# Fitting a nanobody to the HigA antitoxin

A protein surface that mixes oily and charged groups makes two demands of a binder. Its hydrophobic side chains must be covered, yet any polar group deprived of water in the process needs a new partner. The site considered here, on a HigA family addiction module antitoxin from Pseudomonas, poses this problem: its helices present phenylalanines and leucines beside acidic residues, and neighbouring loops offer hydroxyls and exposed backbone.

The target sequence is: MTCKDAMRPVHPGELLREDFQSEMGVSAAALARALGVSATSIHGVLSRRRGVSADMALRLATCLDTTPEFWLNLRTAFDLRTAELNHGEEIHRQVQRLVACA

The starting binder is a 117-residue nanobody: DVQLVESGGGVVQPGGSLRLSCVASGYGADIKIAGWYRQAPGKEREKVAHITDRGSTYYADSAKGRFTISRDESKNTVYLQMNSLRPEDTAAYYCRALASYRWTDYWGQGTLVTVSS

Computed backbone of the complex, before any changes:
């Protein structure tokens, strides 16, 4: 079993596209209208170029009947895991611990 | 770690019913969004249904009107009630959940459903 795929970061845009947009059969334009935002904003999220702001989280929660915290927590976990994968070893090597062990 | 365990699969005649269960356990196994997927031999895995953390349900066209997804937060369990089963519903059924531990996807091992006369 390849457990790595179960631990990969999930971008909010991926979940929005795979779990909602595609299954509902709605266009990005229709989704933008439902959320009351520009098509550019939605394309950014769906293409994973843009994260989910608090404003967008409230809009998504209202539109899709989730909690807004769901989207914000997902974004935070994605950002942290992505930073770990991209820069984690370098950060741990470069950053000095200021608290010595007792 | 989060573990998902499916149950309720089996062999049933066309027109019959089955209820699948998926129990999440382990540290951080609080289910946020969950769903059921299936894969028939030689076919791609496809979504059957999912349910949001507020309880709204979404269904694939093949499942609408026949299947009902539900959850019981107190038992950290997701269900799929499958009615009016057809031979085309024969597949391995998998539970998928996005859970609070690392906010990522977890998958069960699957439960086999066979619909044959």
């Amino acid at each position: 079993m390849t457990c790595k795929d179960a631990m990969r970061p999930v971008h909010p845009g991926e979940l929005l596209r795979e779990d909602f947009q595609s299954e509902m059969g709605v266009s990005a334009a229709a989704l933008a209208r439902a959320l009351g935002v520009s098509a550019t904003s939605i394309h950014g999220v769906l293409s994973r170029r843009r994260g989910v702001s608090a404003d967008m989280a409230l809009r998504l929660a209202t539109c899709l009947d989730t909690t807004p915290e769901f989207w914000l927590n997902l974004r935070t976990a994605f950002d942290l895991r992505t930073a770990e994968l991209n820069h984690g070893e370098e950060i741990h090597r470069q950053v000095q611990r200021l608290v010595a062990c007792a | 770690d989060v573990q998902l365990v499916e149950s309720g699969g089996g062999v049933v005649q066309p027109g019959g019913s089955l209820r699948l269960s998926c129990v999440a356990s382990g540290y951080g196994a609080d289910i946020k969004i969950a769903g059921w997927y299936r894969q028939a031999p030689g076919k791609e895995r496809e979504k059957v249904a999912h349910i949001t953390d507020r309880g709204s349900t979404y269904y694939a066209d093949s499942a609408k009107g026949r299947f009902t997804i539900s959850r019981d937060e107190s038992k950290n369990t997701v269900y799929l009630q499958m009615n009016s089963l057809r031979p085309e519903d024969t597949a391995a059924y998998y539970c998928r959940a996005l859970a609070s531990y690392r906010w990522t996807d977890y998958w069960g091992q699957g439960t086999l459903v066979t619909v044959s006369s």

Residues are numbered sequentially along each chain, without an antibody numbering scheme. All structures and effects described here are a model's predictions, plausible but untested by experiment.

At the start, the binder's CDR1 lies against target F20 and F70. CDR2 follows the target's D65–T67 loop, while CDR3 reaches target M7 and the helix carrying F70. Each round makes one or two swaps in the best design so far and is judged against it.

## Round 1: Y58R + R96M

In the binder's CDR2, Y58 rests on target F20 and M24 and hydrogen-bonds to the backbone of L64. In CDR3, R96 forms a salt bridge with target D19. Replacing both greatly reduces predicted binding, and the model finds no reliable placement for the nanobody. Putting a charge beside hydrophobic residues and removing a partner of D19 are both plausible causes. The starting design stays.

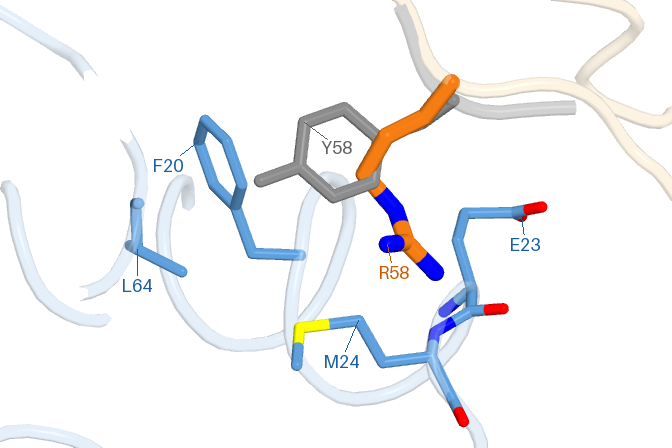
Y58R near target F20, E23, M24 and L64, with the old side chain gray, the new one orange and target residues blue. The close-ups each come from a single predicted structure, whose polar contacts are dashed; the text follows the consensus of the predictions, so the two can differ.

## Round 2: S56D

The binder's S56, in CDR2, sits against target D65 and hydrogen-bonds to it. With aspartate here, predicted binding is reduced and the docking becomes uncertain. The swap probably turns a hydrogen bond into repulsion between carboxylates, and it is dropped.

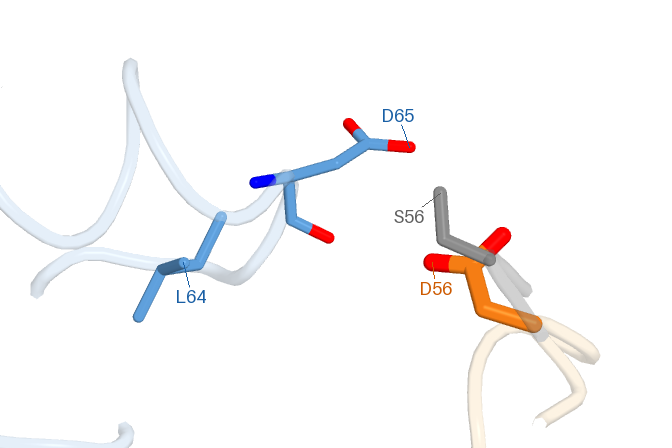
S56D beside target L64 and D65.

## Round 3: D105F

D105, in the binder's CDR3, only grazes target A6 and V10. Phenylalanine improves predicted binding, and the swap is kept. The new ring reaches target L15, so the likely benefit is hydrophobic burial where a charge did little. Across the interface, the binder's Y58 shifts from target F20 and L64 toward E23, and binder A60 loses its backbone hydrogen bond to E23.

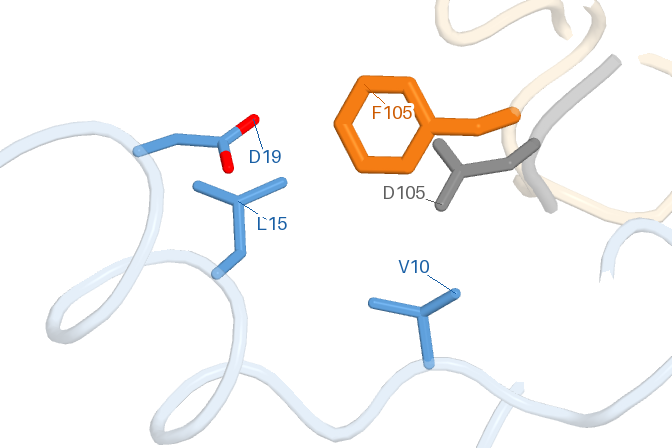
D105F with target V10, L15 and D19.

## Round 4: R54L + Y58N

The binder's R54 lies along target D65, T66 and T67, forming a salt bridge with D65. Its Y58 now contacts target E23 and M24 and hydrogen-bonds to the E23 backbone. Predicted binding is essentially unchanged by the pair. L54 covers the same loop residues without a charge, while N58 hardly reaches the target. Neither the salt bridge nor the tyrosine ring appears indispensable here, but the pair is not adopted.

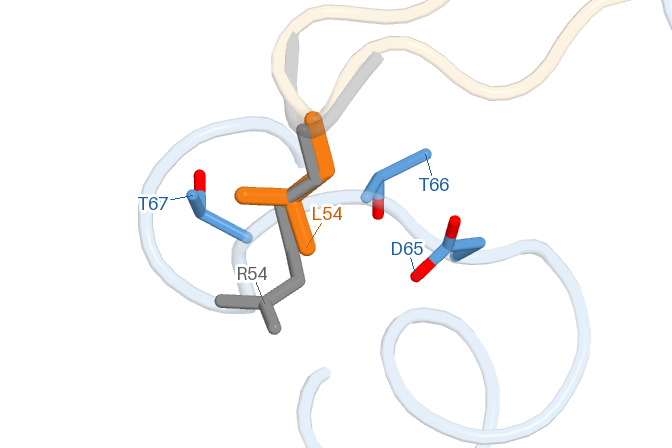
R54L against target D65, T66 and T67.

## Round 5: L98I + R102H

Both positions are in the binder's CDR3. L98 touches target F70, and R102 lies against target M7 and R81, bringing like charges together. Predicted binding improves, and both swaps carry forward.

I98 keeps F70 and adds target L15. H102 keeps M7, and its backbone hydrogen-bonds to R81. A better hydrophobic fit and relief from repulsion could each contribute, although their shares cannot be separated. Elsewhere, the binder's H50 meets target D19 and its Y58 returns to target F20.

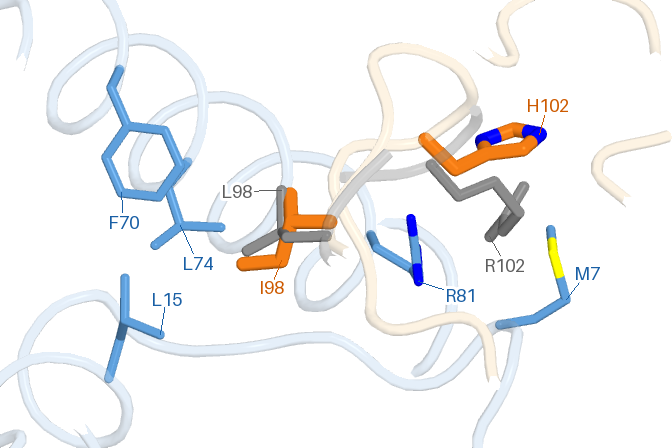
L98I + R102H among target M7, L15, F70, L74 and R81.

## Round 6: W103R

The binder's W103 spreads its indole ring over target F70, N73, L74 and A77. Arginine brings a large reduction in predicted binding, leaving no trustworthy model of the complex. Although also large, it is flexible and charged, probably a poor substitute for a broad ring on this mostly nonpolar helix face. Tryptophan stays.

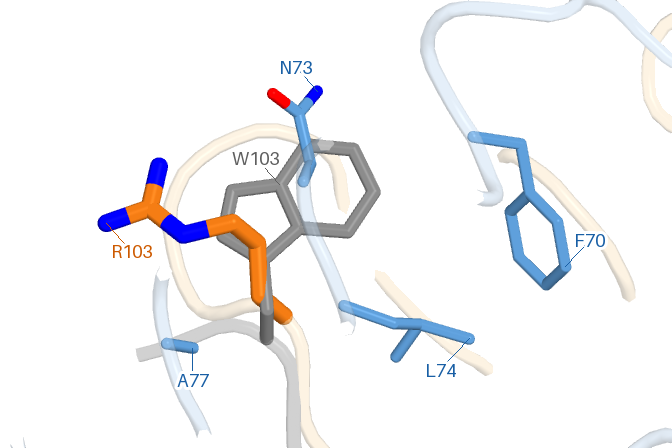
W103R facing target F70, N73, L74 and A77.

## Round 7: R54S + Y59R

Binder R54 provides packing along target D65–T67 and the salt bridge to D65, whereas binder Y59 merely brushes target E23. The pair reduces predicted binding and is set aside. S54 hydrogen-bonds to the D65 backbone but packs only against T66, and R59 finds no stable partner. Since leucine was tolerated at 54, lost coverage is a likelier explanation than lost charge, though the swap at 59 may also matter.

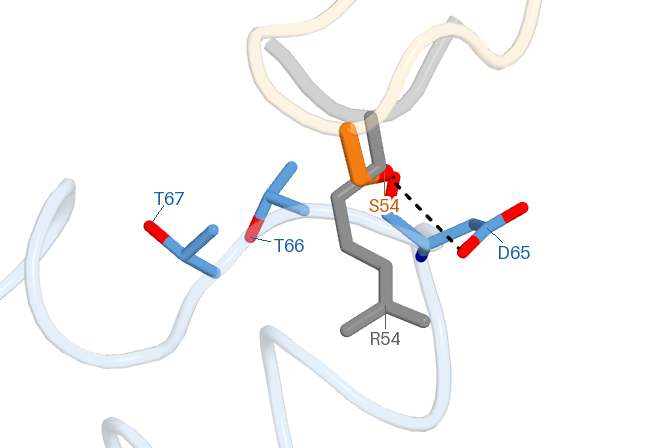
R54S beside target D65, T66 and T67.

## Round 8: H50W + W103H

The binder's H50, in CDR2, touches target D19, and its W103 covers target F70, N73, L74 and A77. Exchanging the two ring types lowers predicted binding. W50 reaches target F20 and E23, but H103 retains only A77. The smaller ring probably leaves too much of the helix uncovered, consistent with round 6, although W50 is not tested alone. Neither swap is kept.

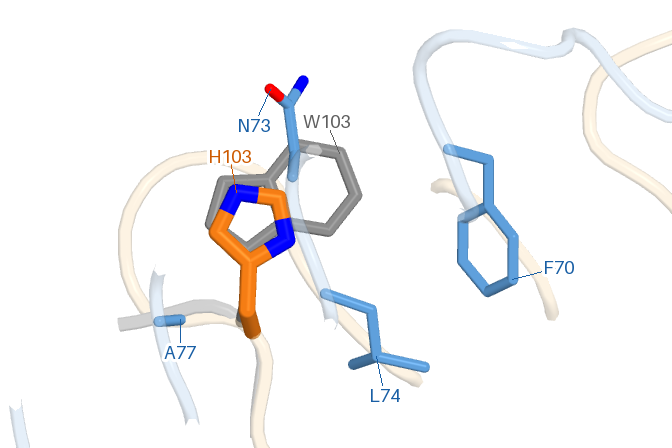
W103H with target F70, N73, L74 and A77.

## Round 9: D53M

D53, in the binder's CDR2, nestles against target T66 and T67 and hydrogen-bonds to both the side chain and backbone of T67. Predicted binding falls with methionine, so aspartate remains. M53 still touches both threonines and also reaches target F70, but the hydrogen bonds disappear. Extra nonpolar contact apparently cannot repay the loss of well-placed polar interactions.

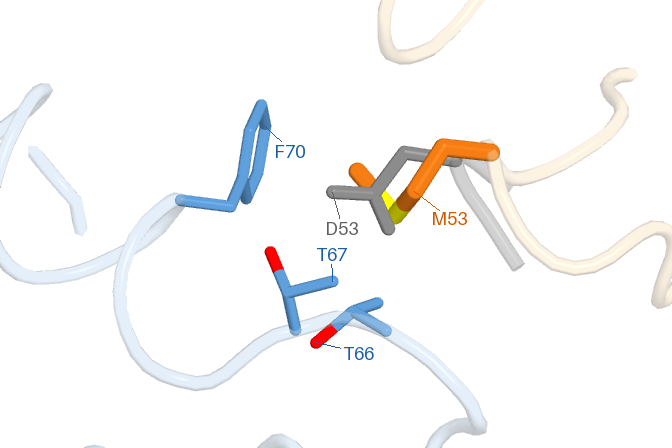
D53M near target T66, T67 and F70.

## Round 10: K32V + I33N

In the binder's CDR1, K32 touches target F70, and I33 touches both F20 and F70. These swaps leave predicted binding about the same. Both new residues still contact F70, and N33 exchanges F20 packing for a hydrogen bond to target D19. The gain and loss may cancel at this border between polar and nonpolar surface. The best design so far is retained.

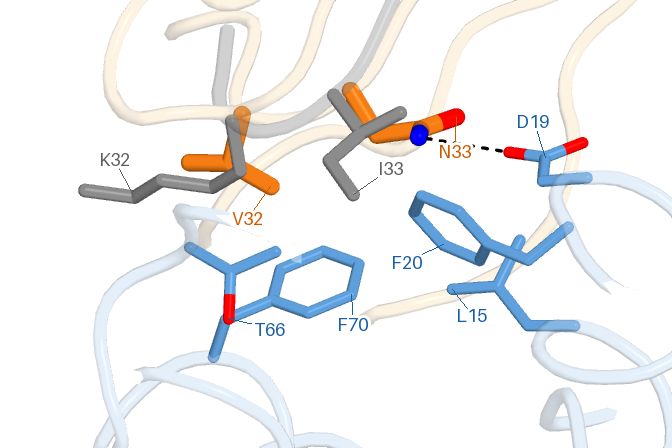
K32V + I33N among target L15, D19, F20, T66 and F70.

## Round 11: R54Y + Y59Q

Again the binder gives up R54, which spans target D65–T67 and pairs with D65, and Y59, which skims target E23. Predicted binding is reduced, and the pair is discarded. Y54 contacts D65 and T66 but misses T67, while Q59 makes no lasting contact. As in round 7, incomplete coverage of the loop may be responsible. Both rounds also remove Y59, however, so an indirect role for that residue remains possible.

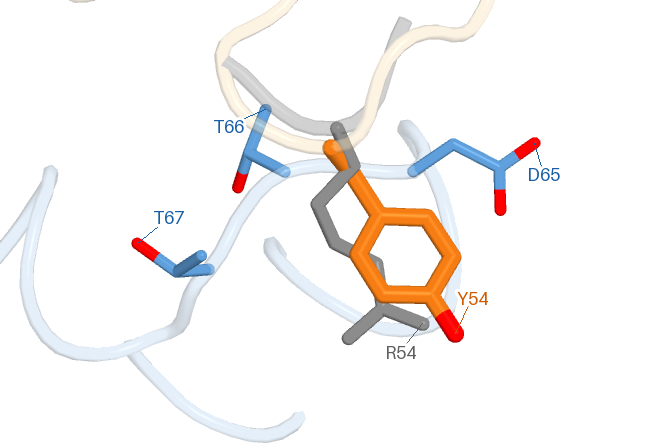
R54Y against target D65, T66 and T67.

## Round 12: H50F + T52R

Binder H50 contacts target D19. Nearby in CDR2, T52 fits against target F20 and T66 and hydrogen-bonds to the D65 backbone. The result is a reduction in predicted binding. F50 preserves the D19 contact, but R52 keeps only F20, and the binder's I98 loses target F70. A long side chain may fit poorly where threonine meets the loop, though the two swaps are not separated. Both are dropped.

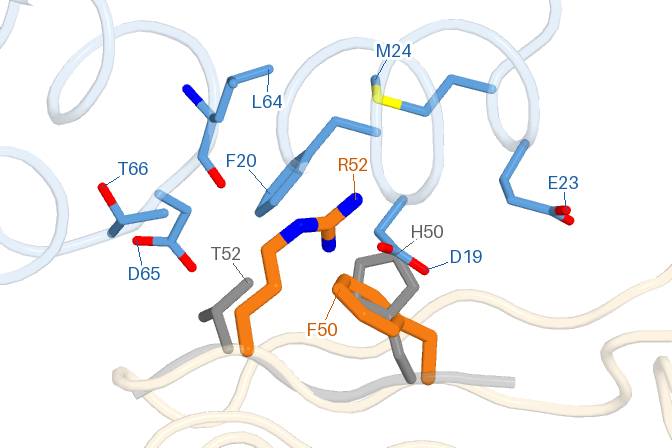
H50F + T52R with target D19, F20, E23, M24, L64, D65 and T66.

## Round 13: S56L + Y59F

The binder's S56 hydrogen-bonds to target D65, while its Y59 has only a glancing contact with target E23. Removing both hydroxyls reduces predicted binding, and neither swap carries forward. L56 still touches D65 but cannot donate a side-chain hydrogen bond, and F59 has no consistent target contact. Together with round 2, this suggests that D65 favors a small donor at position 56.

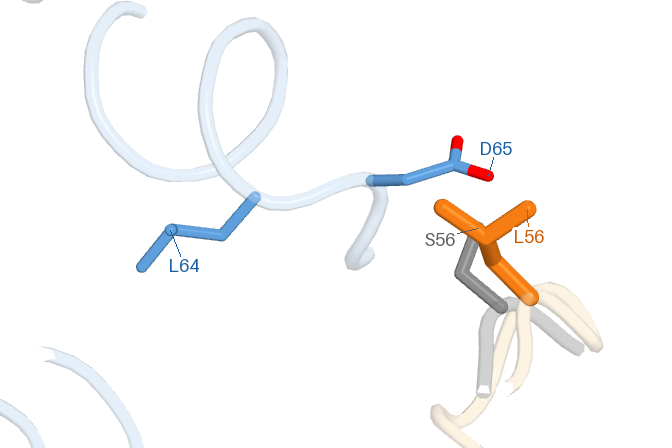
S56L beside target L64 and D65.

## Round 14: S56L + Y58N

Here the binder loses S56, the partner of target D65, along with Y58, which currently contacts target F20, M24 and the L64 backbone. Predicted binding declines, and the pair is rejected. L56 rests on D65 without a hydrogen bond, and N58 only brushes target E23. Because Y58N was tolerated in round 4, albeit in a different background, S56L is the stronger suspect.

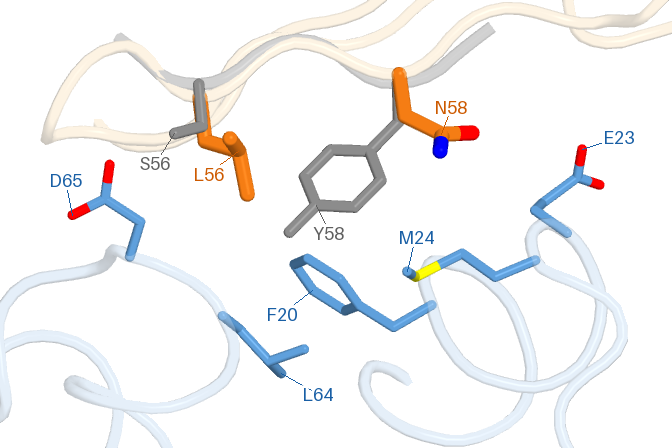
S56L + Y58N near target F20, E23, M24, L64 and D65.

## Round 15: I33F + H102G

Binder I33 lies against target F20 and F70. Binder H102 touches target M7 and hydrogen-bonds through its backbone to R81. Together, the swaps improve predicted binding and become part of the best design so far.

F33 spans target L15, D19, F20 and F70, and the binder's framework residue Y37 gains a hydrogen bond to D19. G102 has only faint contact with target M7 and A77. The ring's wider reach is an attractive explanation, but glycine may also help CDR3 settle, and neither swap is tested alone.

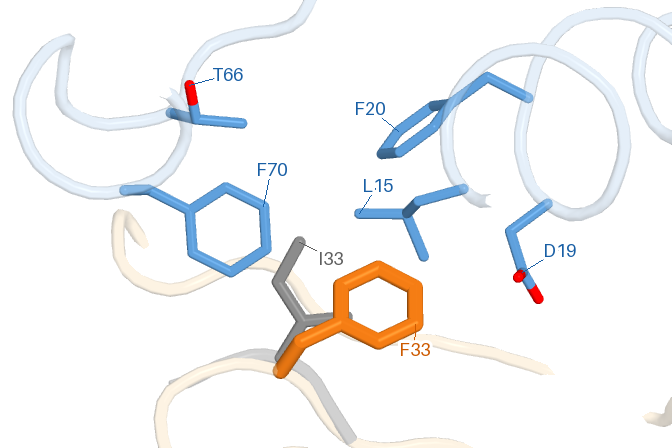
I33F among target L15, D19, F20, T66 and F70.

## Round 16: D53S + R54E

The binder's D53 hydrogen-bonds to target T67 and now touches F70 as well as both threonines. Its R54 lines the same loop and pairs with target D65. Changing both lowers predicted binding. S53 scarcely reaches the threonines, while E54 keeps the loop packing but places a negative charge near D65. Lost hydrogen bonds and new repulsion could both contribute, and the original residues stay.

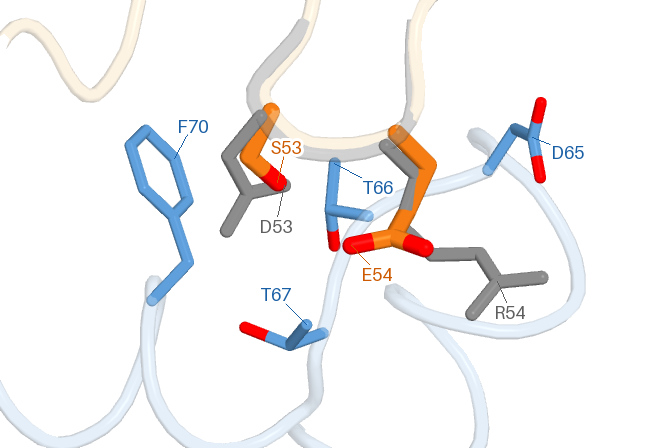
D53S + R54E with target D65, T66, T67 and F70.

## Round 17: F33V + Y106D

Binder F33 covers target L15, D19, F20 and F70, whereas Y106, in CDR3, is in marginal contact with target M7. Predicted binding is sharply reduced, and the swaps are discarded. V33 retains only F70. D106 forms a salt bridge with target R8, but the nanobody shifts, breaking the salt bridge between its framework K47 and target D19. The smaller side chain, the pull of the new charge pair, or both may unsettle the fit.

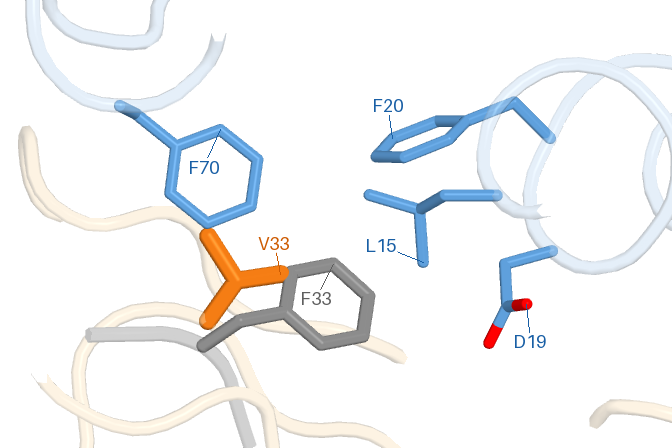
F33V near target L15, D19, F20 and F70.

## Round 18: F33L + D53N

These swaps replace the binder's F33, spanning target L15, D19, F20 and F70, and its D53, bonded to the side chain and backbone of target T67. The reduction in predicted binding is large. L33 touches only F70, N53 keeps only the bond to the T67 side chain, and binder Y37 loses target D19. Chemically conservative changes thus appear to weaken two regions at once. Neither is kept.

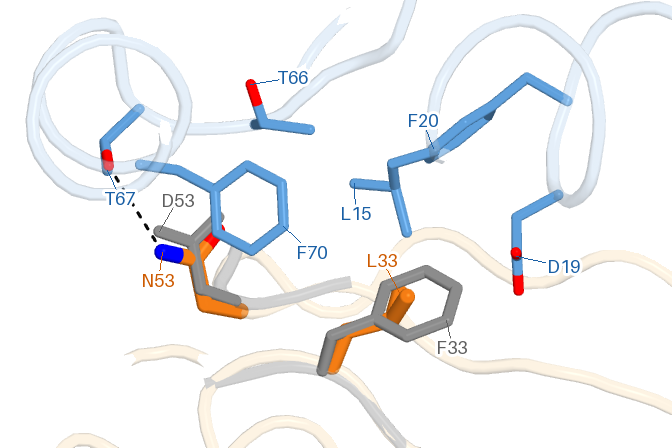
F33L + D53N among target L15, D19, F20, T66, T67 and F70.

## Round 19: T52P

The binder's T52 contacts target F20 and T66 and hydrogen-bonds to the D65 backbone. Proline reduces predicted binding and is not retained. P52 has no steady contact, and neighbouring D53 loses its hydrogen bonds to target T67, although binder S56 gains backbone bonds to D65. Proline lacks a hydroxyl and constrains the chain, so it probably reshapes CDR2 at the expense of the T67 interaction.

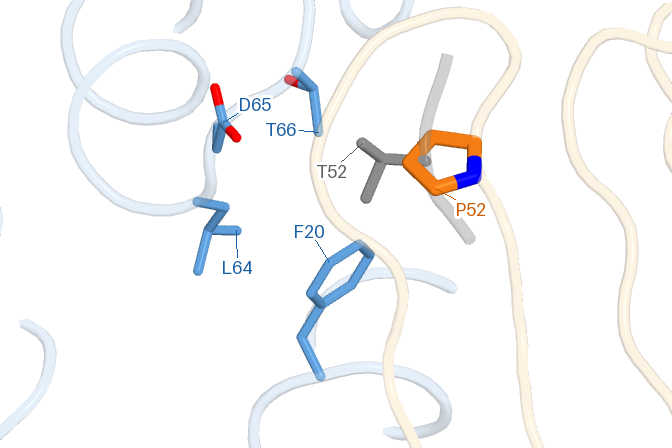
T52P with target F20, L64, D65 and T66.

## The resulting design

The best design overall comes from round 15 and carries I33F + L98I + R102G + D105F. Its predicted binding is greatly improved over the start, although the modelled interface is only moderately certain.

Its sequence is: DVQLVESGGGVVQPGGSLRLSCVASGYGADIKFAGWYRQAPGKEREKVAHITDRGSTYYADSAKGRFTISRDESKNTVYLQMNSLRPEDTAAYYCRAIASYGWTFYWGQGTLVTVSS

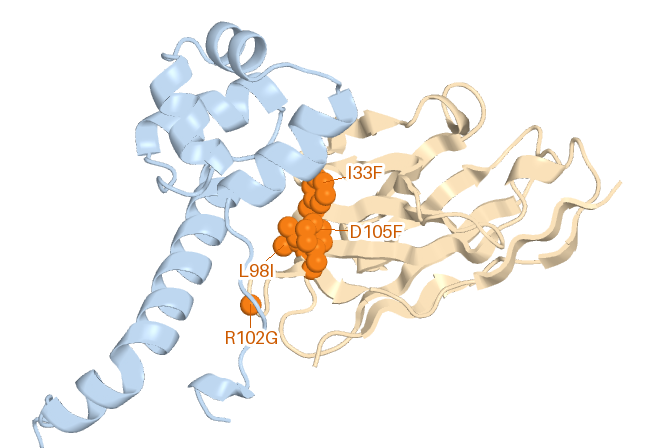
The final complex, with the target pale blue, the binder pale orange and side chains that differ from the start shown as orange spheres.

## What this target wants from a binder

The predictions favor broad hydrophobic coverage of target L15, F20, F70 and L74. On the binder, this means tryptophan at 103, phenylalanine at 33 and 105, and isoleucine at 98. The evidence is most direct for 103 and 105, which were changed alone.

At the target's D65–T67 loop, they favor precise polar contacts: binder T52 for the D65 backbone, D53 for T67, and S56 for the D65 side chain. Position 54 seems to need coverage of the loop more than a positive charge. Target D19 is met by binder Y37, K47 and R96, whose individual contributions remain untested, while binder positions 32, 58 and 102 appear more permissive.

The changes to avoid are acids facing target D65, a positive charge near target R81, smaller side chains in place of the binder's rings at 33 and 103, and proline or bulky replacements that cost CDR2 its hydrogen bonds.